Q: A lysine sits in a loop between three serines and two arginines on our target, a PemK/MazF family toxin from a type II toxin-antitoxin system of Betaproteobacteria.

The target sequence is: MYEAGSIVLIPFPFSDLSSSKRRPVLMLTTADARNDFIAMPLTSKPQPSPSLALTAGPLPEGGHLPLASWIKTDTAFSLSTTQVIKTLGRISEENRIYCVQQFCRYLRQGR

The starting antibody Fv is: VH: EVQLQQSGPELVKPGASVKISCKASGYTFTEYYMNWVKQSHGKSLEWIGNIDAGNGGTSYNQKFKGKATLTVDKSSTTAYMELRSLTSEDSAVYYCTRMGLYPDTLDYWGQGTTLTVSS VL: DIVMTQSHKFMSTSVGDRVSITCKASQDIVNYIAWYQQKPGQSPKLLIYSATTRATGVPDRFTGSGSGTDFTFTISSVQAEDLAVYYCQQHDKLPLTFGGGTKLEIK

This is the structural model for those sequences.
Amino acid sequence: MYEAGSIVLIPFPFSDLSSSKRRPVLMLTTADARNDFIAMPLTSKPQPSPSLALTAGPLPEGGHLPLASWIKTDTAFSLSTTQVIKTLGRISEENRIYCVQQFCRYLRQGR
Amino acid sequence: EVQLQQSGPELVKPGASVKISCKASGYTFTEYYMNWVKQSHGKSLEWIGNIDAGNGGTSYNQKFKGKATLTVDKSSTTAYMELRSLTSEDSAVYYCTRMGLYPDTLDYWGQGTTLTVSS
Amino acid sequence: DIVMTQSHKFMSTSVGDRVSITCKASQDIVNYIAWYQQKPGQSPKLLIYSATTRATGVPDRFTGSGSGTDFTFTISSVQAEDLAVYYCQQHDKLPLTFGGGTKLEIK
Repeated sequence: MYEAGSIVLIPFPFSDLSSSKRRPVLMLTTADARNDFIAMPLTSKPQPSPSLALTAGPLPEGGHLPLASWIKTDTAFSLSTTQVIKTLGRISEENRIYCVQQFCRYLRQGR
Repeated sequence: EVQLQQSGPELVKPGASVKISCKASGYTFTEYYMNWVKQSHGKSLEWIGNIDAGNGGTSYNQKFKGKATLTVDKSSTTAYMELRSLTSEDSAVYYCTRMGLYPDTLDYWGQGTTLTVSS
Repeated sequence: DIVMTQSHKFMSTSVGDRVSITCKASQDIVNYIAWYQQKPGQSPKLLIYSATTRATGVPDRFTGSGSGTDFTFTISSVQAEDLAVYYCQQHDKLPLTFGGGTKLEIK
């Protein structure tokens, strides 16, 4: 079972068929009975607000992040656990809640 | 640790085919793409293509479509590249190399297999 | 295909010197560049990825910089064992493409 706050890798579709890229996402929720969860994307490109920066190295709740990354806290989408290739690790509950709060703040502004 | 052990040198005649093997160890084979790279004498490195070791899905450089065929055997954790209709221009060192998950770079390389095509 | 150009095929240097090798991409690849070292008789070894990040176990003297189309690989204090050909490679789009290589010679 995948835990909320996990950073997992999913396939990254390209129009030219390259499935060589794996995209990290943050699980905002655990999986439901249909194996669906809500996720936020990560990117290795520095991002302006709203975002949360993560340094490379050990993650607070286990695992490692091999590359400095930014969680895009203005974006959320639904995924299935069947798309998960690998778990990299898990961020702190404090940071997961921060990401949720930033997304809600973003939505309240209506931009 | 992570090791990619390639089959030995090949000396073949024009028109023949050859199958180069790459035995992987030290990691979960089915989680990664295996890539193949050609290095001709006096020339740079050329990417041939890759294969998803988990599901067998392939991507090829257009230059090598019809020339190279990539396969895997999950039970032996071995990747294969078959080169067909060989000519002297196919003489080169061929590498297998693992593509990392995040980042998706070529992080471990086999020792190389020298192919010589001579009439 | 994205063309990667290393303008210098050879560079000569001395132990202890700083040396910089450049690479140009034919289009914007953001930071999706890697640098490889190939010593005589050996396979390539990944040194730098995502433009600036050192691979595990790579000494601090090896650094990368740049973004977009212009990238630089720097050895801050060359050692005798750094005799090699250095390749840049983009990993933004398939097909993966390499620069022509820069051979570093120690005089």

How do they meet?

A: That lysine, Lys21, lies against heavy-chain Asp104, and neighbouring Arg22 pairs with heavy-chain Asp52. Heavy-chain Glu31 forms a salt bridge with Lys86, heavy-chain Leu101 and Tyr102 cover a hydrophobic patch around Leu9, and the light chain reaches Lys21, Lys45 and Leu67. Residues without a chain label are the target's, and numbering runs sequentially along each chain. All structures and outcomes here are computed predictions, with nothing measured in a lab.

Q: What happens with heavy-chain Y102M plus light-chain S50Y?

A: The mutant is a poorer predicted binder, so the starting design remains the parent. Heavy-chain Tyr102 rests against Leu9, Pro24, Pro66 and Leu67 and hydrogen-bonds to Ser69, while light-chain Ser50 grazes Leu67. The mutant cannot be placed reliably, so losing the ring is only a possible cause.

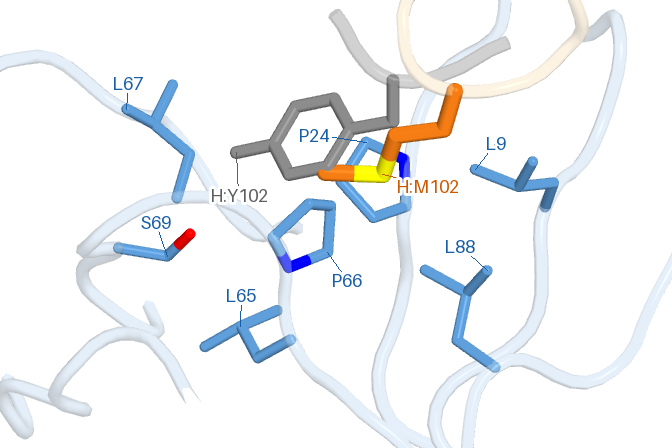
Heavy-chain Y102M, with the old side chain gray, the new one orange, and target residues including Leu9, Pro24 and Ser69 blue. Each close-up shows one of several predicted models, with close polar atoms joined by dashes; the text counts only contacts that most of the models share.

Q: And heavy-chain N50D with Y102W?

A: Computed binding goes up, and this becomes the parent. Heavy-chain Asp50 forms a salt bridge with Lys21, where asparagine only brushed Ser20. The tryptophan keeps the tyrosine's hydrophobic partners but drops the Ser69 bond. The antibody also shifts, bringing heavy-chain Tyr33 and Met99 against Lys21 and parting heavy-chain Asp52 from Arg22. Neither mutation can take sole credit.

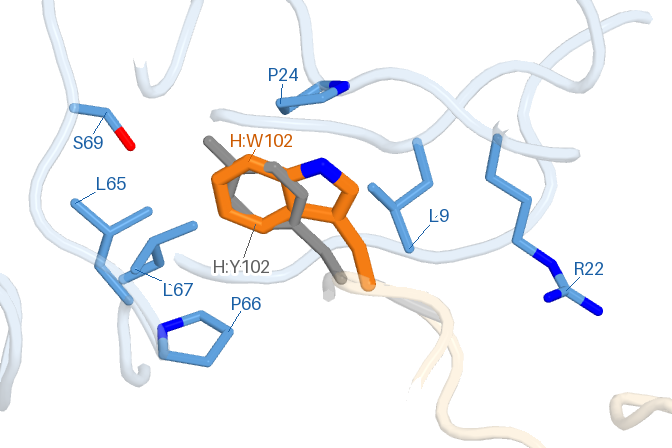
Heavy-chain Y102W among target Leu9, Pro24, Pro66 and Leu67.

Q: What does heavy-chain W102F do?

A: It is predicted to diminish binding sharply, and no dependable arrangement emerges. Since this mutation comes alone, an aromatic ring is evidently not enough. Phenylalanine may fall short because it has neither tryptophan's breadth nor tyrosine's hydroxyl.

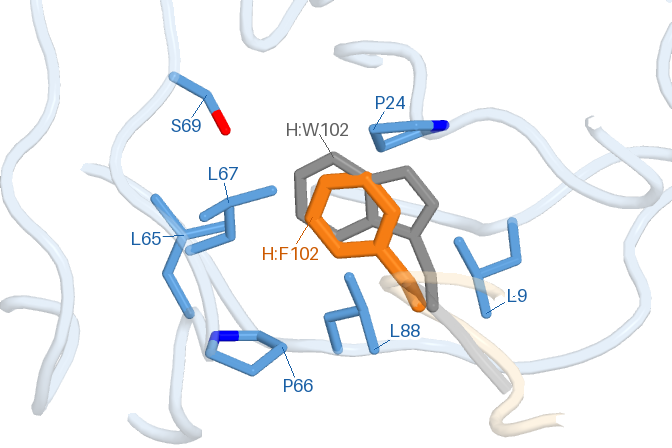
Heavy-chain W102F with target Leu9, Pro24, Leu67 and Leu88.

Q: How about light-chain T53Y?

A: It comes out ahead in the prediction and is carried forward. Threonine hardly reaches Pro66 and Leu67, whereas tyrosine lies against Ala56 and Leu67 and hydrogen-bonds to the Ala68 backbone. Its longer reach probably explains the gain. Nearby, heavy-chain Trp102 picks up Leu88 and heavy-chain Pro103 meets Pro66, though light-chain Ser50 eases off Leu67.

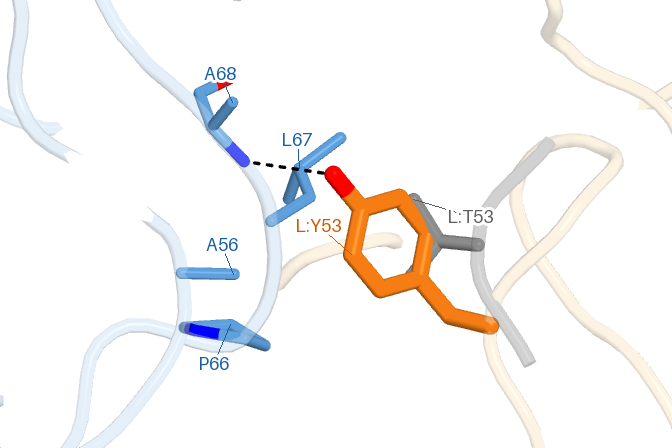
Light-chain T53Y beside target Ala56, Leu67 and Ala68.

Q: What about heavy-chain D104Q with light-chain N31H?

A: The pair is predicted to stabilize the complex, and both join the parent. The glutamine keeps aspartate's hydrogen bond to the Lys21 backbone and also lies along Ser20, Lys21 and Arg22. The histidine touches and hydrogen-bonds to Ser44, where asparagine had no lasting partner. Either gain could outweigh heavy-chain Met99 leaving Lys21.

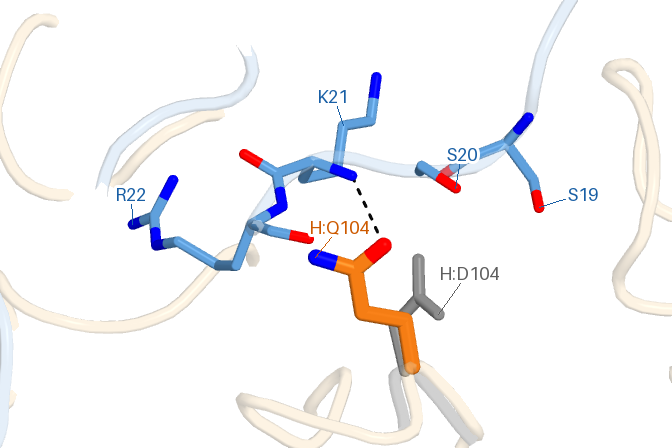
Heavy-chain D104Q along target Ser20, Lys21 and Arg22.

Q: And heavy-chain D52T with light-chain S50T?

A: Computed binding goes down, so the parent stays. Heavy-chain position 52 loses its faint touch on Arg22, while light-chain Thr50 sits more fully against Leu67 than serine does. These small changes do not explain the decline.

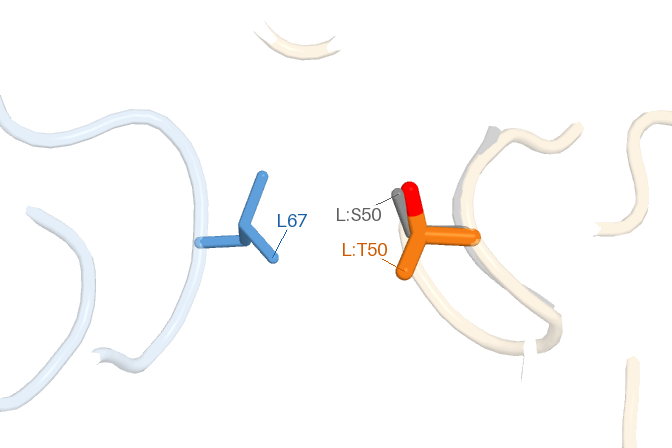
Light-chain S50T next to target Leu67.

Q: How do heavy-chain E31V and Y33R fare?

A: They come out behind in the prediction. Valine gives up glutamate's salt bridge to Lys86 and the backbone hydrogen bond to Arg22. Arginine rests on Ser20, whereas tyrosine covered Lys21 and Arg22, and heavy-chain Asp50 loses its bridge to Lys21. Removing an acid while adding a base probably suits this positively charged surface poorly.

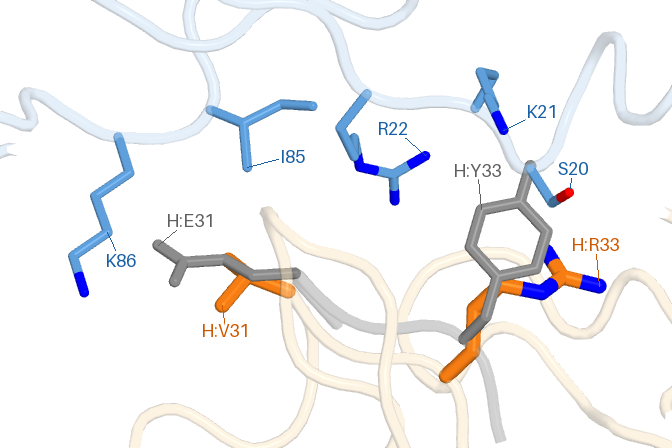
Heavy-chain E31V and Y33R with target Ser20, Lys21, Arg22 and Lys86.

Q: What if those heavy-chain mutations are E31L and Y33E?

A: That mutant is a far poorer predicted binder. Leucine keeps the backbone bond to Arg22 and touches Ile85, but cannot pair with Lys86. Heavy-chain Glu33 gains a salt bridge to Lys21 yet leaves Arg22, and heavy-chain Ser59 loses a hydrogen bond to Lys21. The new charge pair apparently cannot make up for these losses.

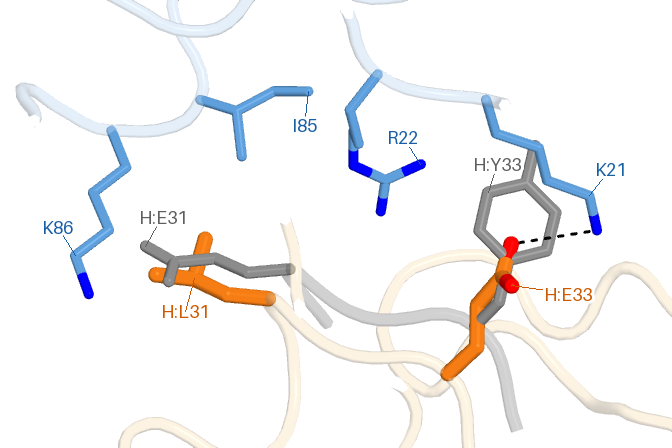
Heavy-chain E31L and Y33E with target Lys21, Arg22, Ile85 and Lys86.

Q: What comes of light-chain H91F and L94D?

A: They are predicted to boost binding, and the mutant becomes the parent. Both before and after, light-chain position 91 hydrogen-bonds to Ser19 through its backbone, and light-chain position 94 lies against that same serine. An extra acid near a basic loop might help, but the contacts leave the gain unexplained.

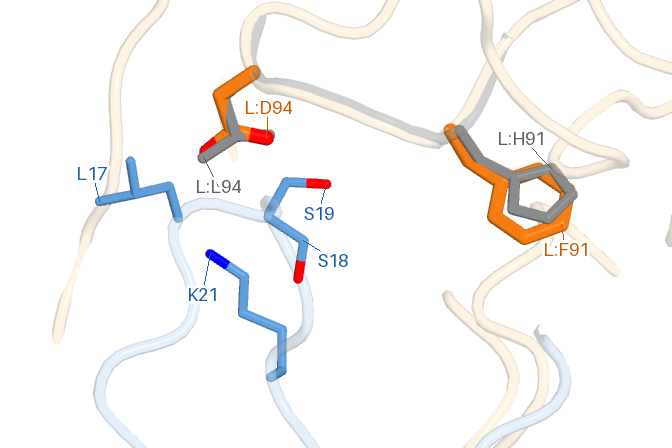
Light-chain H91F and L94D near target Leu17, Ser19 and Lys21.

Q: And heavy-chain P103A with light-chain L96I?

A: Computed binding goes down steeply. Proline fits against Pro66 and Leu67, while alanine scarcely reaches Leu67, and isoleucine loses leucine's slight touch on Ser19. Heavy-chain Trp102 also leaves Leu9, among other losses, although heavy-chain Asp52 regains Arg22. Proline's rigidity may hold its loop in shape, but its effect is not isolated.

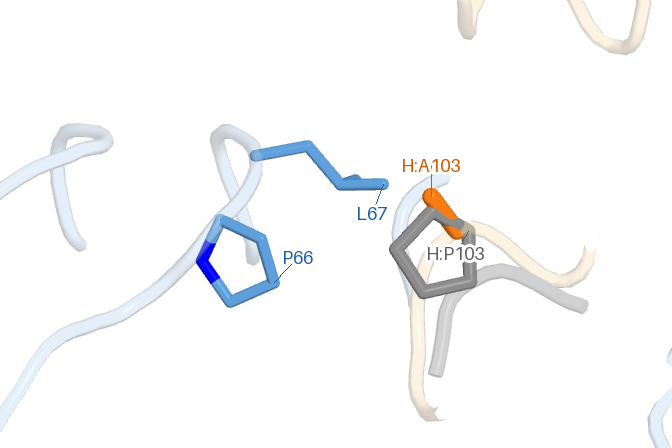
Heavy-chain P103A beside target Pro66 and Leu67.

Q: What about heavy-chain W102Y with light-chain Y32K?

A: Predicted binding is about level, and the parent is kept. Heavy-chain Tyr102 covers the same patch as tryptophan and restores the Ser69 hydrogen bond. Light-chain Lys32 merely skims Ser20, giving up the old ring's contacts with Ser44 and Lys45. The mutations may each be harmless, or they may cancel.

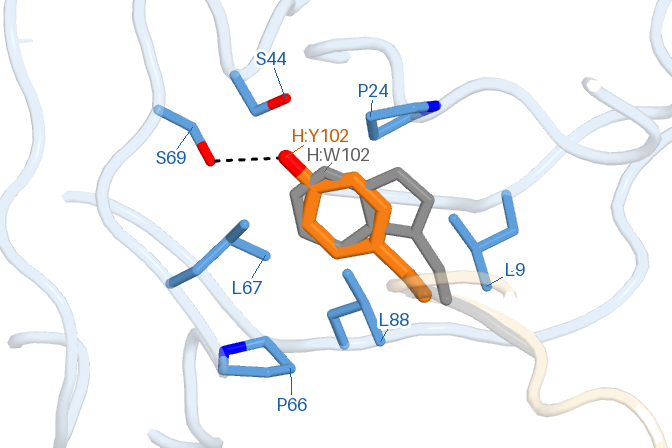
Heavy-chain W102Y among target Leu9, Pro24, Ser69 and Leu88.

Q: How does heavy-chain E31D with L101V turn out?

A: The pair is predicted to destabilize the complex greatly. Aspartate keeps the backbone bond to Arg22 but loses the Lys86 salt bridge. Valine stays on Leu9 but trades Lys86 for Arg22. Both shorter side chains thus let go of Lys86, suggesting that reach matters, and a new bridge from light-chain Asp94 to Lys21 does not compensate.

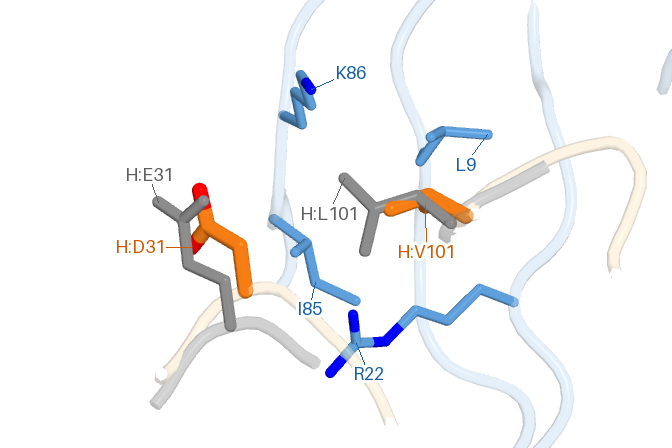
Heavy-chain E31D and L101V with target Leu9, Arg22 and Lys86.

Q: And heavy-chain L101T with light-chain H31Y?

A: This mutant comes out far behind in the prediction, with no trustworthy structure to inspect. In the parent, the leucine contacts Leu9 and Lys86, and the histidine bonds to Ser44. Threonine may be too small and polar, or tyrosine too bulky.

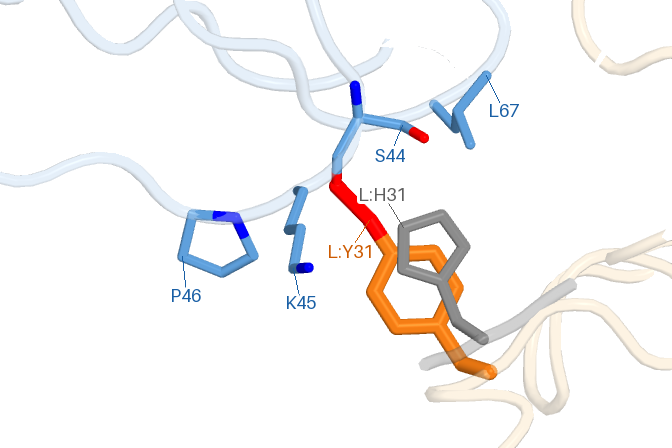
Light-chain H31Y near target Ser44, Lys45 and Pro46.

Q: What does heavy-chain S59N do?

A: Computed binding is essentially unchanged, so the parent stands. Serine and asparagine both just graze Lys21, as might be expected at the interface's edge. Light-chain Asp92 loses a backbone hydrogen bond to Ser19 at no evident cost.

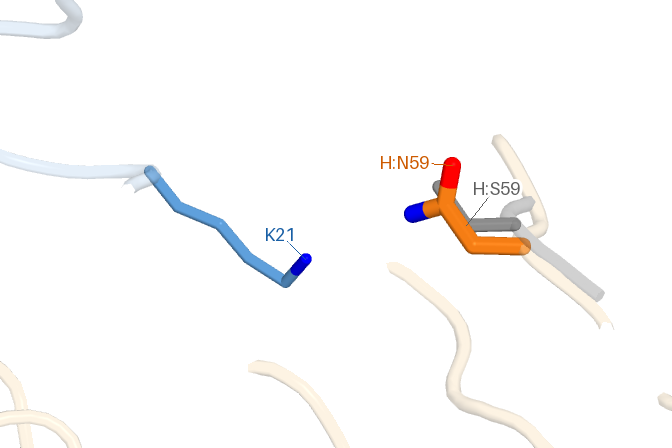
Heavy-chain S59N beside target Lys21.

Q: How about heavy-chain P103Q with light-chain H31E?

A: Together they are predicted to diminish binding severely. They replace the proline that meets Pro66 and Leu67 and the histidine that meets Ser44. The mutant's placement is too uncertain to show new contacts, and either mutation could be responsible.

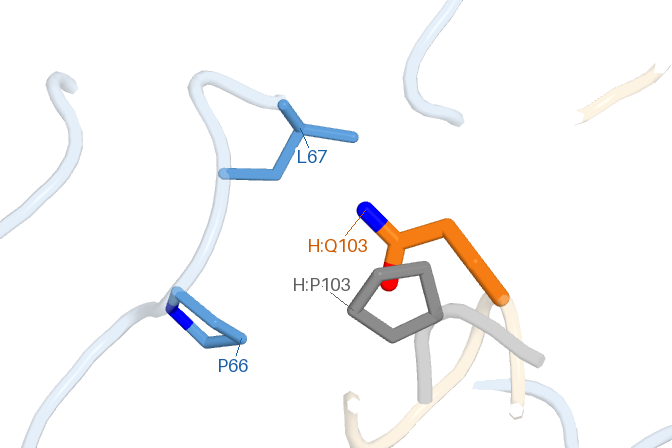
Heavy-chain P103Q with target Pro66 and Leu67.

Q: What happens with heavy-chain E31D and light-chain H31K?

A: The result is a much poorer predicted binder, again without a reliable structure. Aspartate may fall short of Lys86, as it does alongside heavy-chain L101V. The new lysine may forfeit the Ser44 bond or be repelled by Lys45, but these are inferences.

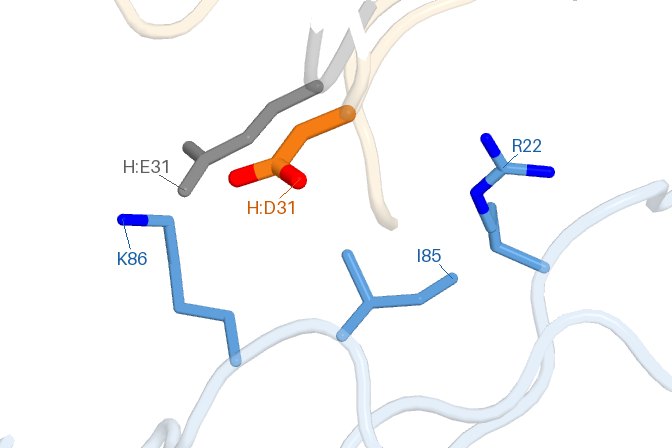
Heavy-chain E31D near target Arg22, Ile85 and Lys86.

Q: And heavy-chain W102Y with light-chain D92N?

A: The mutant roughly ties with the parent in the prediction and is not adopted. Tyrosine gains the Ser69 bond but leaves Leu9, and light-chain Asn92 lacks the aspartate's backbone bonds to Ser19. Heavy-chain Pro103 slips off Pro66 and Leu67. New salt bridges, from heavy-chain Asp52 to Arg22 and light-chain Asp94 to Lys21, may offset those losses.

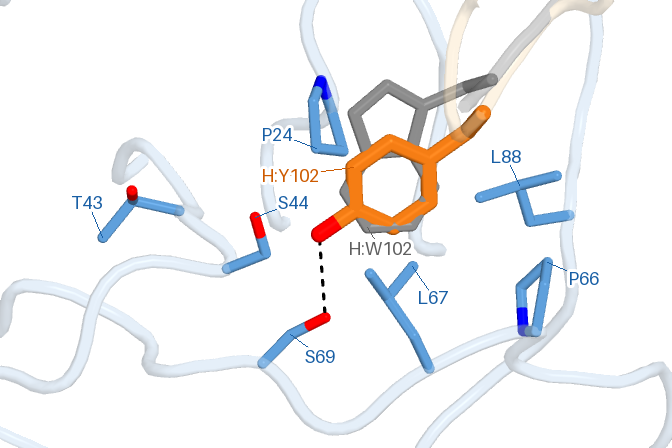
Heavy-chain W102Y with target Pro24, Pro66, Leu67 and Ser69.

Q: Which design is best overall?

A: The one carrying heavy-chain N50D, Y102W and D104Q with light-chain N31H, T53Y, H91F and L94D. It is a far better predicted binder than the start, and its interface is modelled with confidence.

Its sequence is: VH: EVQLQQSGPELVKPGASVKISCKASGYTFTEYYMNWVKQSHGKSLEWIGDIDAGNGGTSYNQKFKGKATLTVDKSSTTAYMELRSLTSEDSAVYYCTRMGLWPQTLDYWGQGTTLTVSS VL: DIVMTQSHKFMSTSVGDRVSITCKASQDIVHYIAWYQQKPGQSPKLLIYSATYRATGVPDRFTGSGSGTDFTFTISSVQAEDLAVYYCQQFDKDPLTFGGGTKLEIK

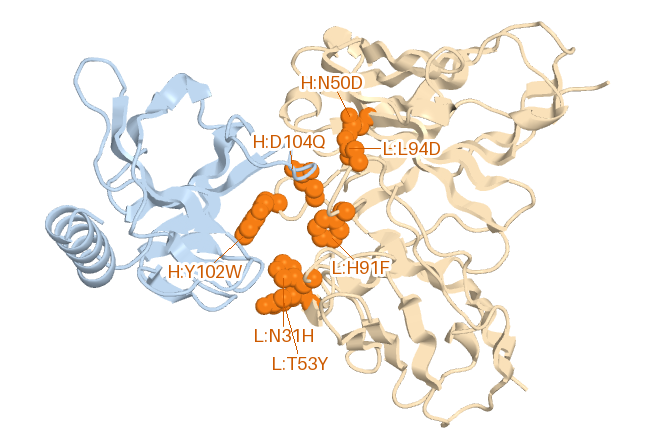
The whole final complex, with the target pale blue, the antibody pale orange and side chains that differ from the start as orange spheres.

Q: So what does this target want from a binder?

A: The predictions favor a hydrophobic centre over Leu9, Pro24, Pro66, Leu67 and Leu88. Heavy-chain position 102 suits tryptophan or tyrosine, flanked by heavy-chain Leu101 and Pro103. Light-chain Tyr53 extends that surface and bonds to the Ala68 backbone, the only gain traced to a single mutation.

Around it they favor well-placed polar groups: heavy-chain Glu31 long enough to reach Lys86, heavy-chain Asp50 facing Lys21, and heavy-chain Tyr33 and Gln104 along Lys21 and Arg22. Light-chain His31 bonds to Ser44, while light-chain Phe91 and Asp94 border Ser19.

The clearest thing to avoid is phenylalanine at heavy-chain position 102. The predictions also disfavor shortening heavy-chain Glu31 or Leu101, putting a charge in place of heavy-chain Tyr33, and replacing heavy-chain Pro103 or light-chain His31, though those warnings all rest on paired mutations.